Side-chain substitutions in a minibinder against TsaE

The site on the tRNA threonylcarbamoyladenosine biosynthesis protein TsaE from Chromatiaceae poses a problem of mixed chemistry. Nonpolar I70, P72, F87, L103 and L108 lie beside the helical acids E99, E102, D107 and D111, while nearby loops present Y67, T68, L69 and the basic R63 and R93. A binder has to cover the greasy surface without stranding the polar groups around it. All structures and binding outcomes here are model predictions, and experiments could show otherwise.

Target sequence: MTAPFVADCYLPNETAQLELGRALAPALIGRAGLIFLHGDLGAGKTTLVRGLLRGLGVTGTVRSPTYTLIEPYSIQLADKTTTWPLFHLDLYRLADPRELDELGWRDLRADGGLLLIEWPERGAPLLPAADVSLHLTITASARQLRASGQPSWAAVMAVMQCFSDPQKVQVN

Starting binder, 74 residues: MSEEMREDIEILRQMAKQVVRFFEYFRKQYEAYRRSGGGDREKARRAFIYAGRFFAAHVKFFLEYLKEFLKKNQ

The two are predicted to dock like this:
């Protein structure tokens, strides 16, 4: 019986955000669930998702979700016979949380989908607790990332531990 | 034309592009479902239904923005 995880890392620039996103791909691929991305406009939520999609093998232009509610992706798994659905949602302009019910978000997850949701507070109260919550905070010219989540998603913490984190400097 | 109005028109243009794109996505899922058979048919049917929901959501999203724009400029 393990406690929920909490992890922090420091992202000095956009390249670091993209690289963290890419590094998260093995921890997320093939899994069903909800990942919430919190942070102000310009905090780097979409940059992180772009990095992740690159790590999952998505090529070409990754569109900003500003003018879309949901962007579906079909990711080919290593067995080359299975595809795995991933959905990138941006709820910034969502006026009514009931639009999420009409999208069928529960069905998408039940069918094995991973939902990456920016601005999840706009979906309250219809969205349950996330499997992983990612909080990006603007710190001068950099970003601080805090992650928290269910114990079965602790591979996210392991990935973040590979990035520089002032709190990870060992003084025993 | 005010700077705000210009920005709103550009947002509406981008949203309209998404409406068209999601109709095409829906049409592609319909064609895939129409051609499906055997063990793949149920999965193809669900993908077609999901695509329809995404399209409808983007039509509503565009319509809501347009209505607010018209109200604001009336």
């Amino acid at each position: 019986m393990t406690a929920p995880f909490v992890a922090d890392c420091y992202l000095p620039n956009e390249t670091a955000q993209l690289e963290l996103g890419r590094a998260l791909a093995p921890a997320l691929i093939g899994r069903a669930g909800l990942i919430f991305l919190h942070g102000d406009l310009g905090a780097g939520k979409t940059t992180l998702v772009r990095g992740l999609l690159r790590g999952l093998g998505v090529t070409g232009t990754v569109r900003s979700p500003t003018y879309t509610l949901i962007e579906p992706y079909s990711i080919q798994l290593a067995d080359k016979t299975t595809t795995w659905p991933l959905f990138h949602l941006d709820l910034y302009r969502l006026a009514d949380p009931r639009e999420l019910d009409e999208l069928g978000w529960r069905d998408l997850r039940a069918d094995g989908g991973l939902l990456l949701i920016e601005w999840p507070e706009r979906g309250a109260p219809l969205l349950p607790a996330a499997d992983v919550s990612l909080h990006l905070t603007i710190t001068a010219s950099a970003r601080q990332l805090r992650a928290s989540g269910q114990p079965s998603w602790a591979a996210v913490m392991a990935v973040m531990q590979c990035f520089s984190d002032p709190q990870k400097v060992q003084v025993n | 034309m005010s700077e705000e109005m210009r920005e709103d028109i550009e947002i509406l243009r981008q949203m309209a592009k998404q409406v068209v794109r999601f109709f095409e996505y829906f049409r592609k899922q319909y064609e895939a479902y129409r051609r499906s058979g055997g063990g793949d048919r149920e999965k193809a049917r669900r993908a077609f239904i999901y695509a329809g929901r995404f399209f409808a959501a983007h039509v509503k999203f565009f319509l809501e923005y347009l209505k607010e724009f018209l109200k604001k400029n009336q």

The binder meets the site with two helices. Substitutions are always in the binder, and each candidate is made from and compared with the working design, the best so far.

Candidate 1. R to K at position 53, in helix 2, replaces an arginine that forms a salt bridge with target D107. By the model, the candidate is less likely to bind. The lysine only grazes target E102, L103 and D107, and binder Y50 stops packing on target D111. The charge is unchanged, so arginine's reach and broad guanidinium group probably matter.

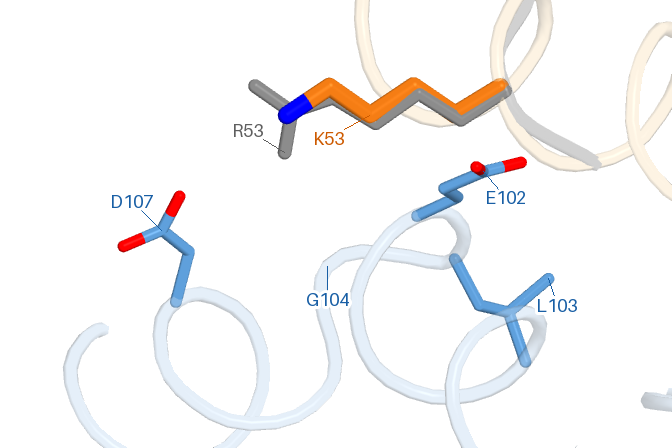
R to K at position 53 near target E102, L103, G104 and D107, with the old side chain gray, the new one orange and target residues blue. Only one of the repeated predictions is pictured each time, with dashes for its possible hydrogen bonds; the text follows the consensus of the predictions, so the two can differ.

Candidate 2. K to E at position 28, in helix 1, accompanies A to N at position 47, in helix 2. Neither original residue has a steady target contact. The model rates this pair more likely to bind, and it becomes the working design. The new residues also make no steady contact, so the interface offers no explanation.

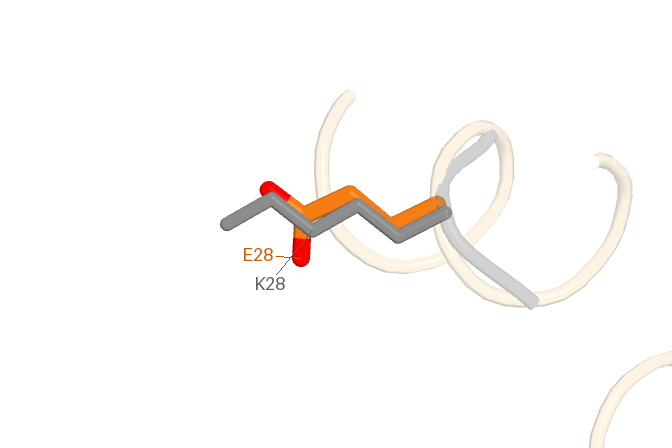
K to E at position 28, with no target residue near enough to draw.

Candidate 3. R to P at position 21 comes with A to V at position 57. The helix 1 arginine pairs with target E71 near the like-charged R63, and the helix 2 alanine rests on target L103. Binding becomes far less likely, by the model, which finds no reliable pose. Proline may disrupt the helix as well as removing a salt bridge, and branched valine may crowd L103.

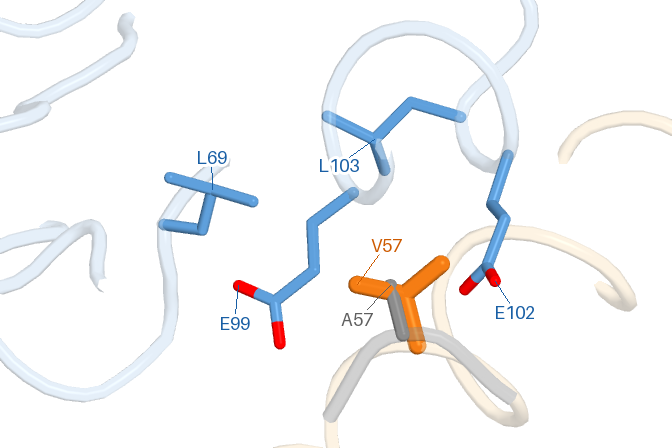
A to V at position 57, with target L69, E99, E102 and L103.

Candidate 4. H to L at position 58 changes a helix 2 residue lying against target T68 and L69. The model finds the candidate far less likely to bind and cannot place it with confidence. In the starting design, the histidine hydrogen-bonds to the L69 backbone. Leucine cannot, which suggests that nonpolar bulk alone does not suit this loop.

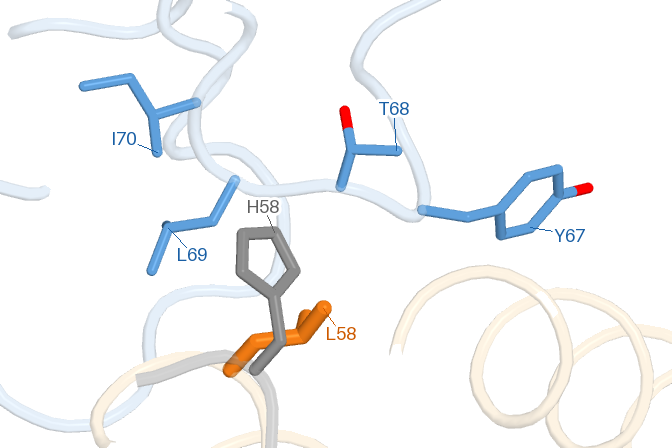
H to L at position 58, overlaid on the earlier design's pose, with target Y67, T68, L69 and I70.

Candidate 5. The substitutions are F to G at position 22, Y to H at position 25, R to F at position 46 and A to G at position 57. Binder F22 touches target T68 and P72, Y25 touches P72, R46 pairs with D111, and A57 touches L103. The result is far less likely to bind, by the model, and has no dependable pose. Lost packing, a lost charge pair and helix-loosening glycines could all contribute.

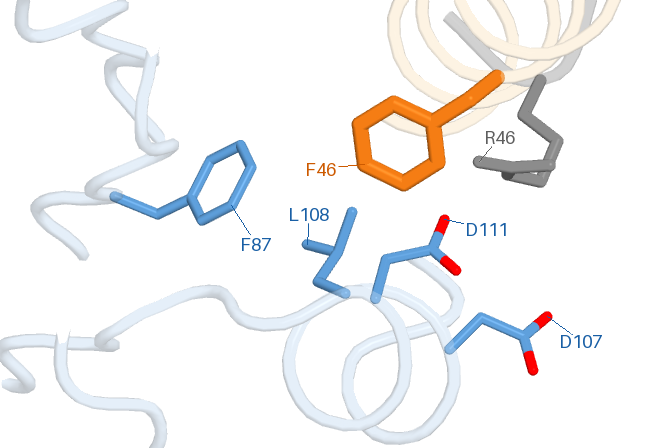
R to F at position 46, overlaid on the earlier design's pose, with target F87, D107, L108 and D111.

Candidate 6. Q to M at position 18 joins Y to R at position 50, F to I at position 54 and A to V at position 57. Binder Q18 packs on target Y67 and T68, and A57 on L103. Binder Y50 lies against target D107, L108 and D111, hydrogen-bonding to the last, while F54 covers I70, P72, F87, L103 and L108. The modelled chance of binding falls sharply, and no convincing pose emerges. Removing both rings may leave the nonpolar patch poorly covered, though no substitution is isolated.

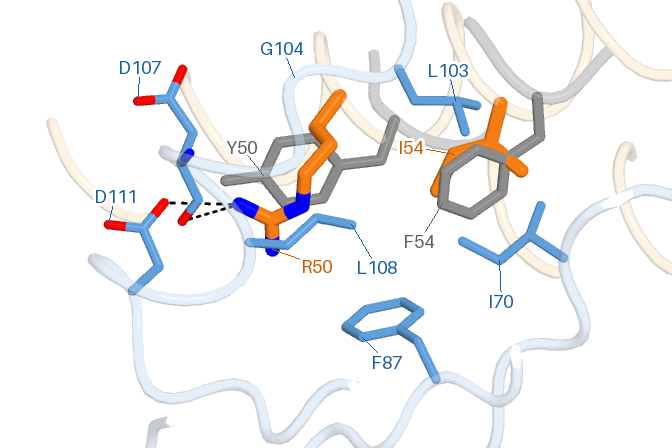
Y to R at position 50 and F to I at position 54, with target I70, F87, L103, D107, L108 and D111.

Candidate 7. R to H at position 21 and H to M at position 58 alter the partners of target E71 and of the T68–L69 loop, respectively. The model judges binding far less likely and leaves the pose uncertain. A short, mostly neutral histidine is probably a poor partner for E71, and methionine lacks the ring's hydrogen-bond donor.

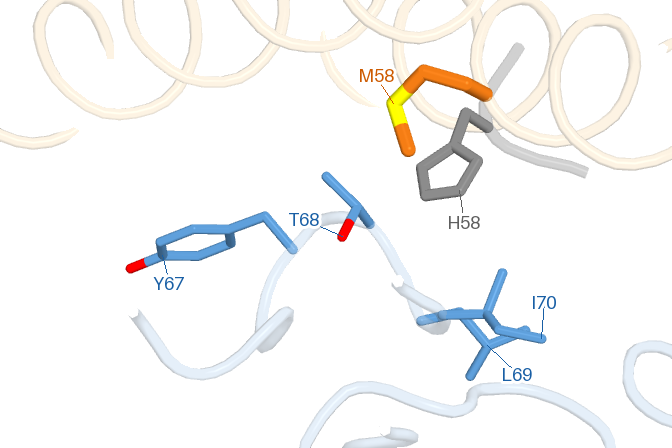
H to M at position 58, with target Y67, T68, L69 and I70.

Candidate 8. F to A at position 48 trims a helix 2 ring that has no steady target contact. This version is more likely to bind, by the model, and takes over as the working design. The alanine has no steady contact either, so any benefit is presumably indirect, perhaps through its preference for helices.

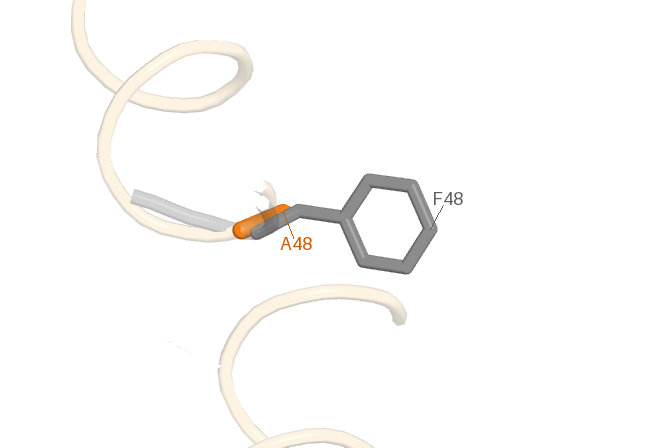
F to A at position 48, with no target residue within drawing range.

Candidate 9. A to F at position 57 enlarges the small side chain resting on target L103. The model makes binding less likely. The ring reaches target L69, E99 and L103, but binder R53 loses L103, binder F61 loses T68, and the hydrogen bond from binder H58 moves from the L69 backbone to that of T68. The added bulk seems to displace its neighbors.

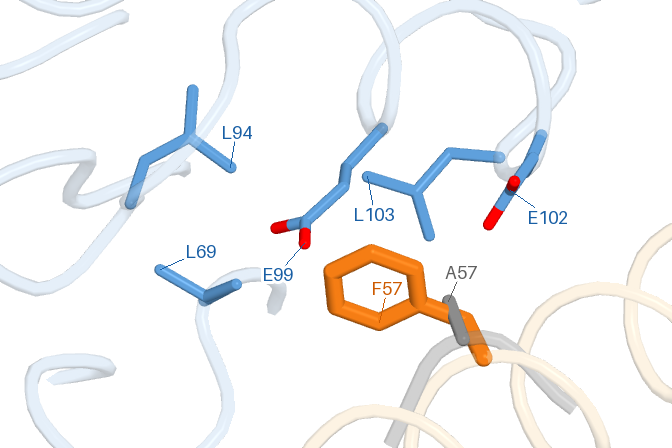
A to F at position 57, with target L69, L94, E99, E102 and L103.

Candidate 10. I to F at position 11 is combined with R to Y at position 46, H to Y at position 58 and E to N at position 64. Binder I11 packs on target Y67 and R93, R46 pairs with D111, H58 touches T68 and bonds to the L69 backbone, and E64 brushes E99. By the model, binding is far less likely, with no trustworthy pose. Losing the charge at 46 or the histidine's fit at 58 is a plausible cause, but the effects cannot be separated.

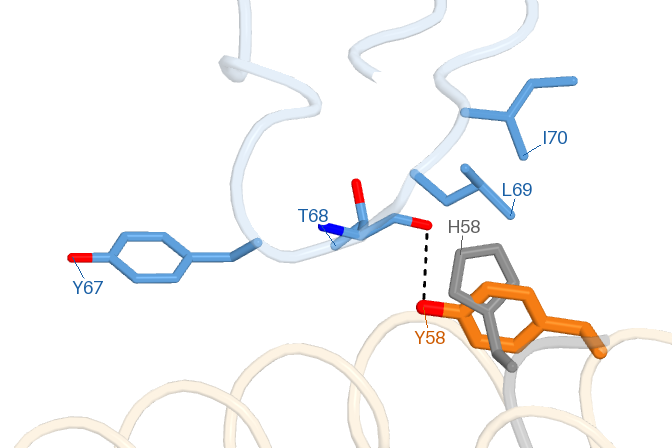
H to Y at position 58, with target Y67, T68, L69 and I70.

Candidate 11. Q to D at position 14 changes a helix 1 residue that packs on target Y67. The model considers this candidate far less likely to bind. The aspartate holds no steady contact, binder Q18 loses Y67, and binder I11 loses R93. A shorter, charged side chain apparently cannot support helix 1 against this aromatic ring.

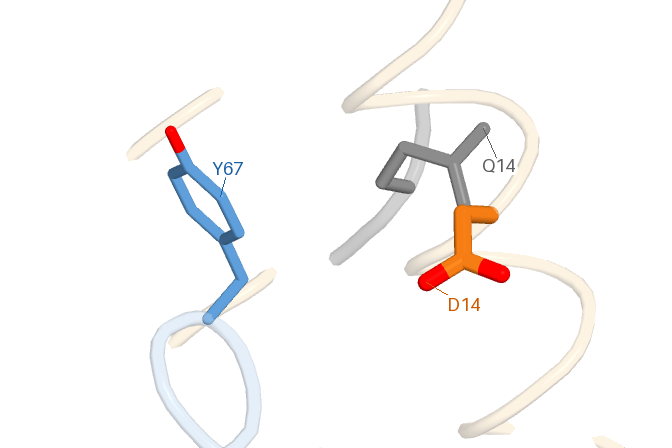
Q to D at position 14, with target Y67.

Candidate 12. Y to R at position 50, now alone, replaces the tyrosine that packs on target L108 and D111 and hydrogen-bonds to D111. The likelihood of binding drops steeply in the model. The arginine packs on target F87 and L108 and forms a salt bridge with D111, while binder R46 stops packing on that aspartate. The two arginines may compete, and a flexible chain may cover the nonpolar edge less well than a ring.

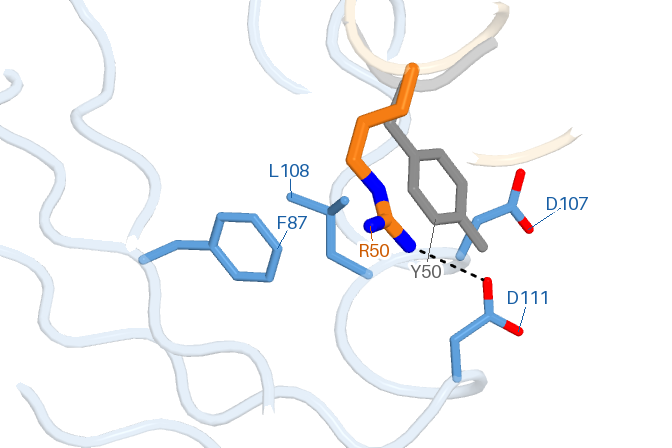
Y to R at position 50, with target F87, D107, L108 and D111.

Candidate 13. A to Y at position 57 puts a hydroxyl-bearing ring where alanine touches target L103. It is less likely to bind, by the model. The tyrosine packs on target L69, E99 and L103 and hydrogen-bonds to E99. However, the bond from binder H58 again shifts from L69 to T68, binder F61 loses T68, and binder I11 loses R93. As with phenylalanine, crowding seems to outweigh the added contacts.

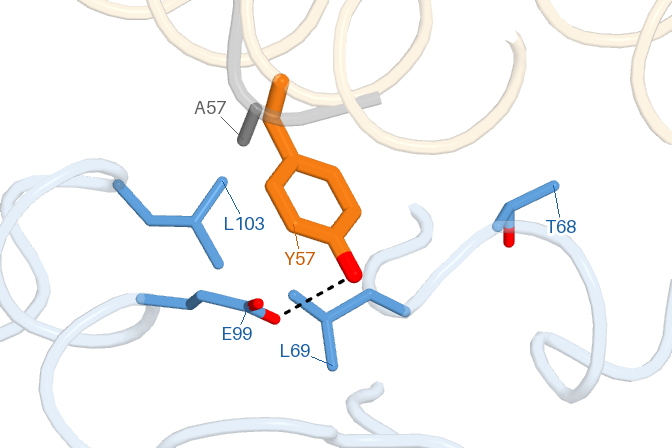
A to Y at position 57, with target T68, L69, E99 and L103.

Candidate 14. Q to E at position 18 is paired with F to L at position 61. The glutamine lies on target Y67 and T68, and the helix 2 phenylalanine on T68, L69 and R93. Binding is about as likely as before, by the model, and the working design stays. The glutamate keeps the glutamine's contacts, while the leucine only skims target Y67 and R93. The ring appears dispensable, at least in this pairing.

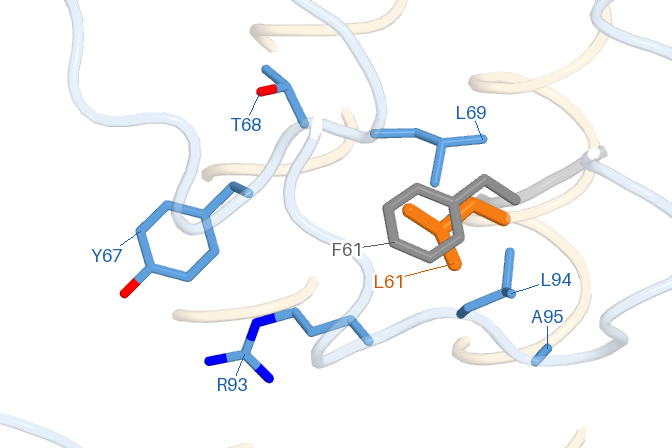
F to L at position 61, with target Y67, T68, L69, R93, L94 and A95.

Candidate 15. The substitutions are Q to N at position 18, R to K at position 46, R to L at position 53 and H to L at position 58. Binder Q18 touches target Y67 and T68, R46 pairs with D111, R53 pairs with D107 and packs on L103, and H58 holds the T68–L69 loop. The model rates binding far less likely and settles on no firm pose. Leucine at 58 has a similar effect alone in candidate 4, so little can be inferred about the others.

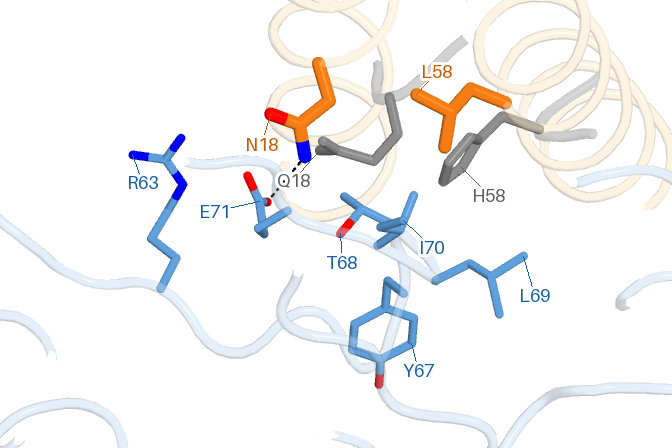
Q to N at position 18 and H to L at position 58, with target R63, Y67, T68, L69, I70 and E71.

Candidate 16. Y to I at position 50 and R to K at position 53 change the residues that engage target L108 and D111, and L103 and D107, respectively. Together they leave the binder far less likely to bind, by the model, and without a credible pose. Lysine already costs something in candidate 1, and isoleucine probably deepens the loss by giving up the ring and its hydrogen bond.

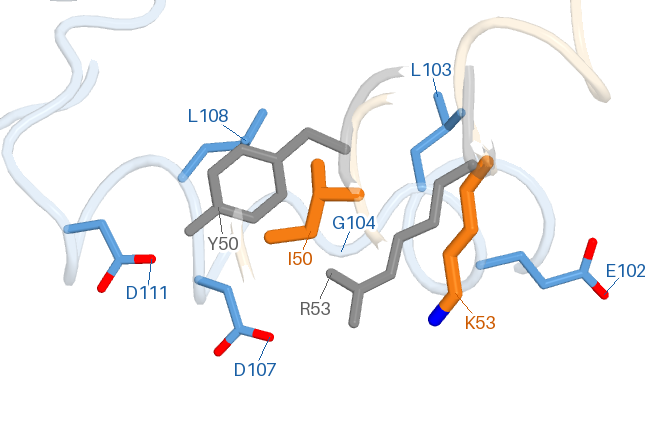
Y to I at position 50 and R to K at position 53, with target E102, L103, G104, D107, L108 and D111.

Candidate 17. Q to E at position 18 and F to L at position 61 return, with A to K at position 56 and E to R at position 64. Binder Q18 touches target Y67 and T68, F61 touches T68, L69 and R93, E64 brushes E99, and A56 has no steady contact. The model finds this combination more likely to bind, and it becomes the working design. Binder R64 hydrogen-bonds to the backbone of target R93 and packs on A95, L61 rests on L69, and K56 has no steady partner. Binder E18 touches target T68 and pairs with R63, though it sits near the like-charged E71. Binder M15 gains target Y67 and R93, and Y65 hydrogen-bonds to R93, while I11 loses R93 and F22 loses P72. Given the neutral result of candidate 14, positions 56 and 64 probably contribute, perhaps by adding positive charge near the target's acids, but neither is tested alone.

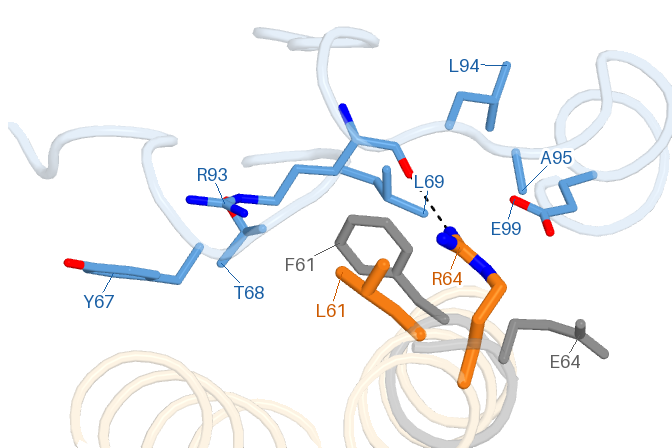
F to L at position 61 and E to R at position 64, with target Y67, T68, L69, R93, L94, A95 and E99.

The best design overall is candidate 17, which also carries the substitutions of candidates 2 and 8. By the model, it is far more likely to bind than the starting design, and its interface is predicted with confidence.

Final binder: MSEEMREDIEILRQMAKEVVRFFEYFREQYEAYRRSGGGDREKARRNAIYAGRFFKAHVKLFLRYLKEFLKKNQ

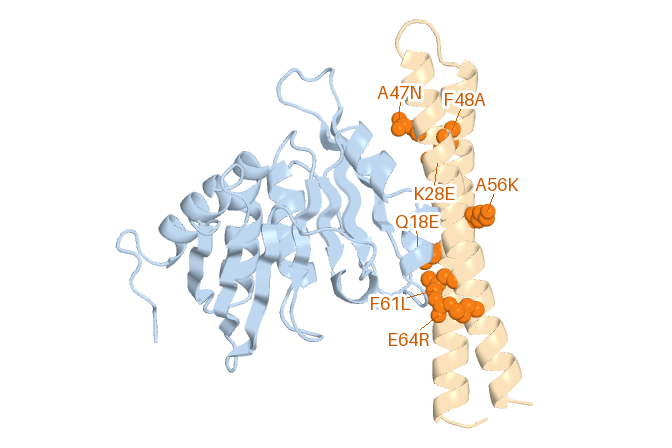
The final complex, with the target pale blue, the binder pale orange and side chains that differ from the start as orange spheres.

The predictions favor an aromatic center with basic residues along its edge. Binder F54 covers the target's nonpolar patch, although it is never changed alone. Beside it, position 50 favors tyrosine against target L108 and D111, position 53 arginine for D107, and position 57 a small alanine on L103. Histidine at 58 suits the L69 backbone, and glutamine at 14 suits Y67. Binder R21 and R46 pair with target E71 and D111, with support only from combined substitutions. The same caution applies to E18 near target R63 and to R64 at the R93 loop.

The predictions disfavor rings at 57, leucine at 58, aspartate at 14, lysine at 53 and arginine at 50. An added salt bridge or hydrogen bond is no assurance of a better design when it disturbs neighboring contacts.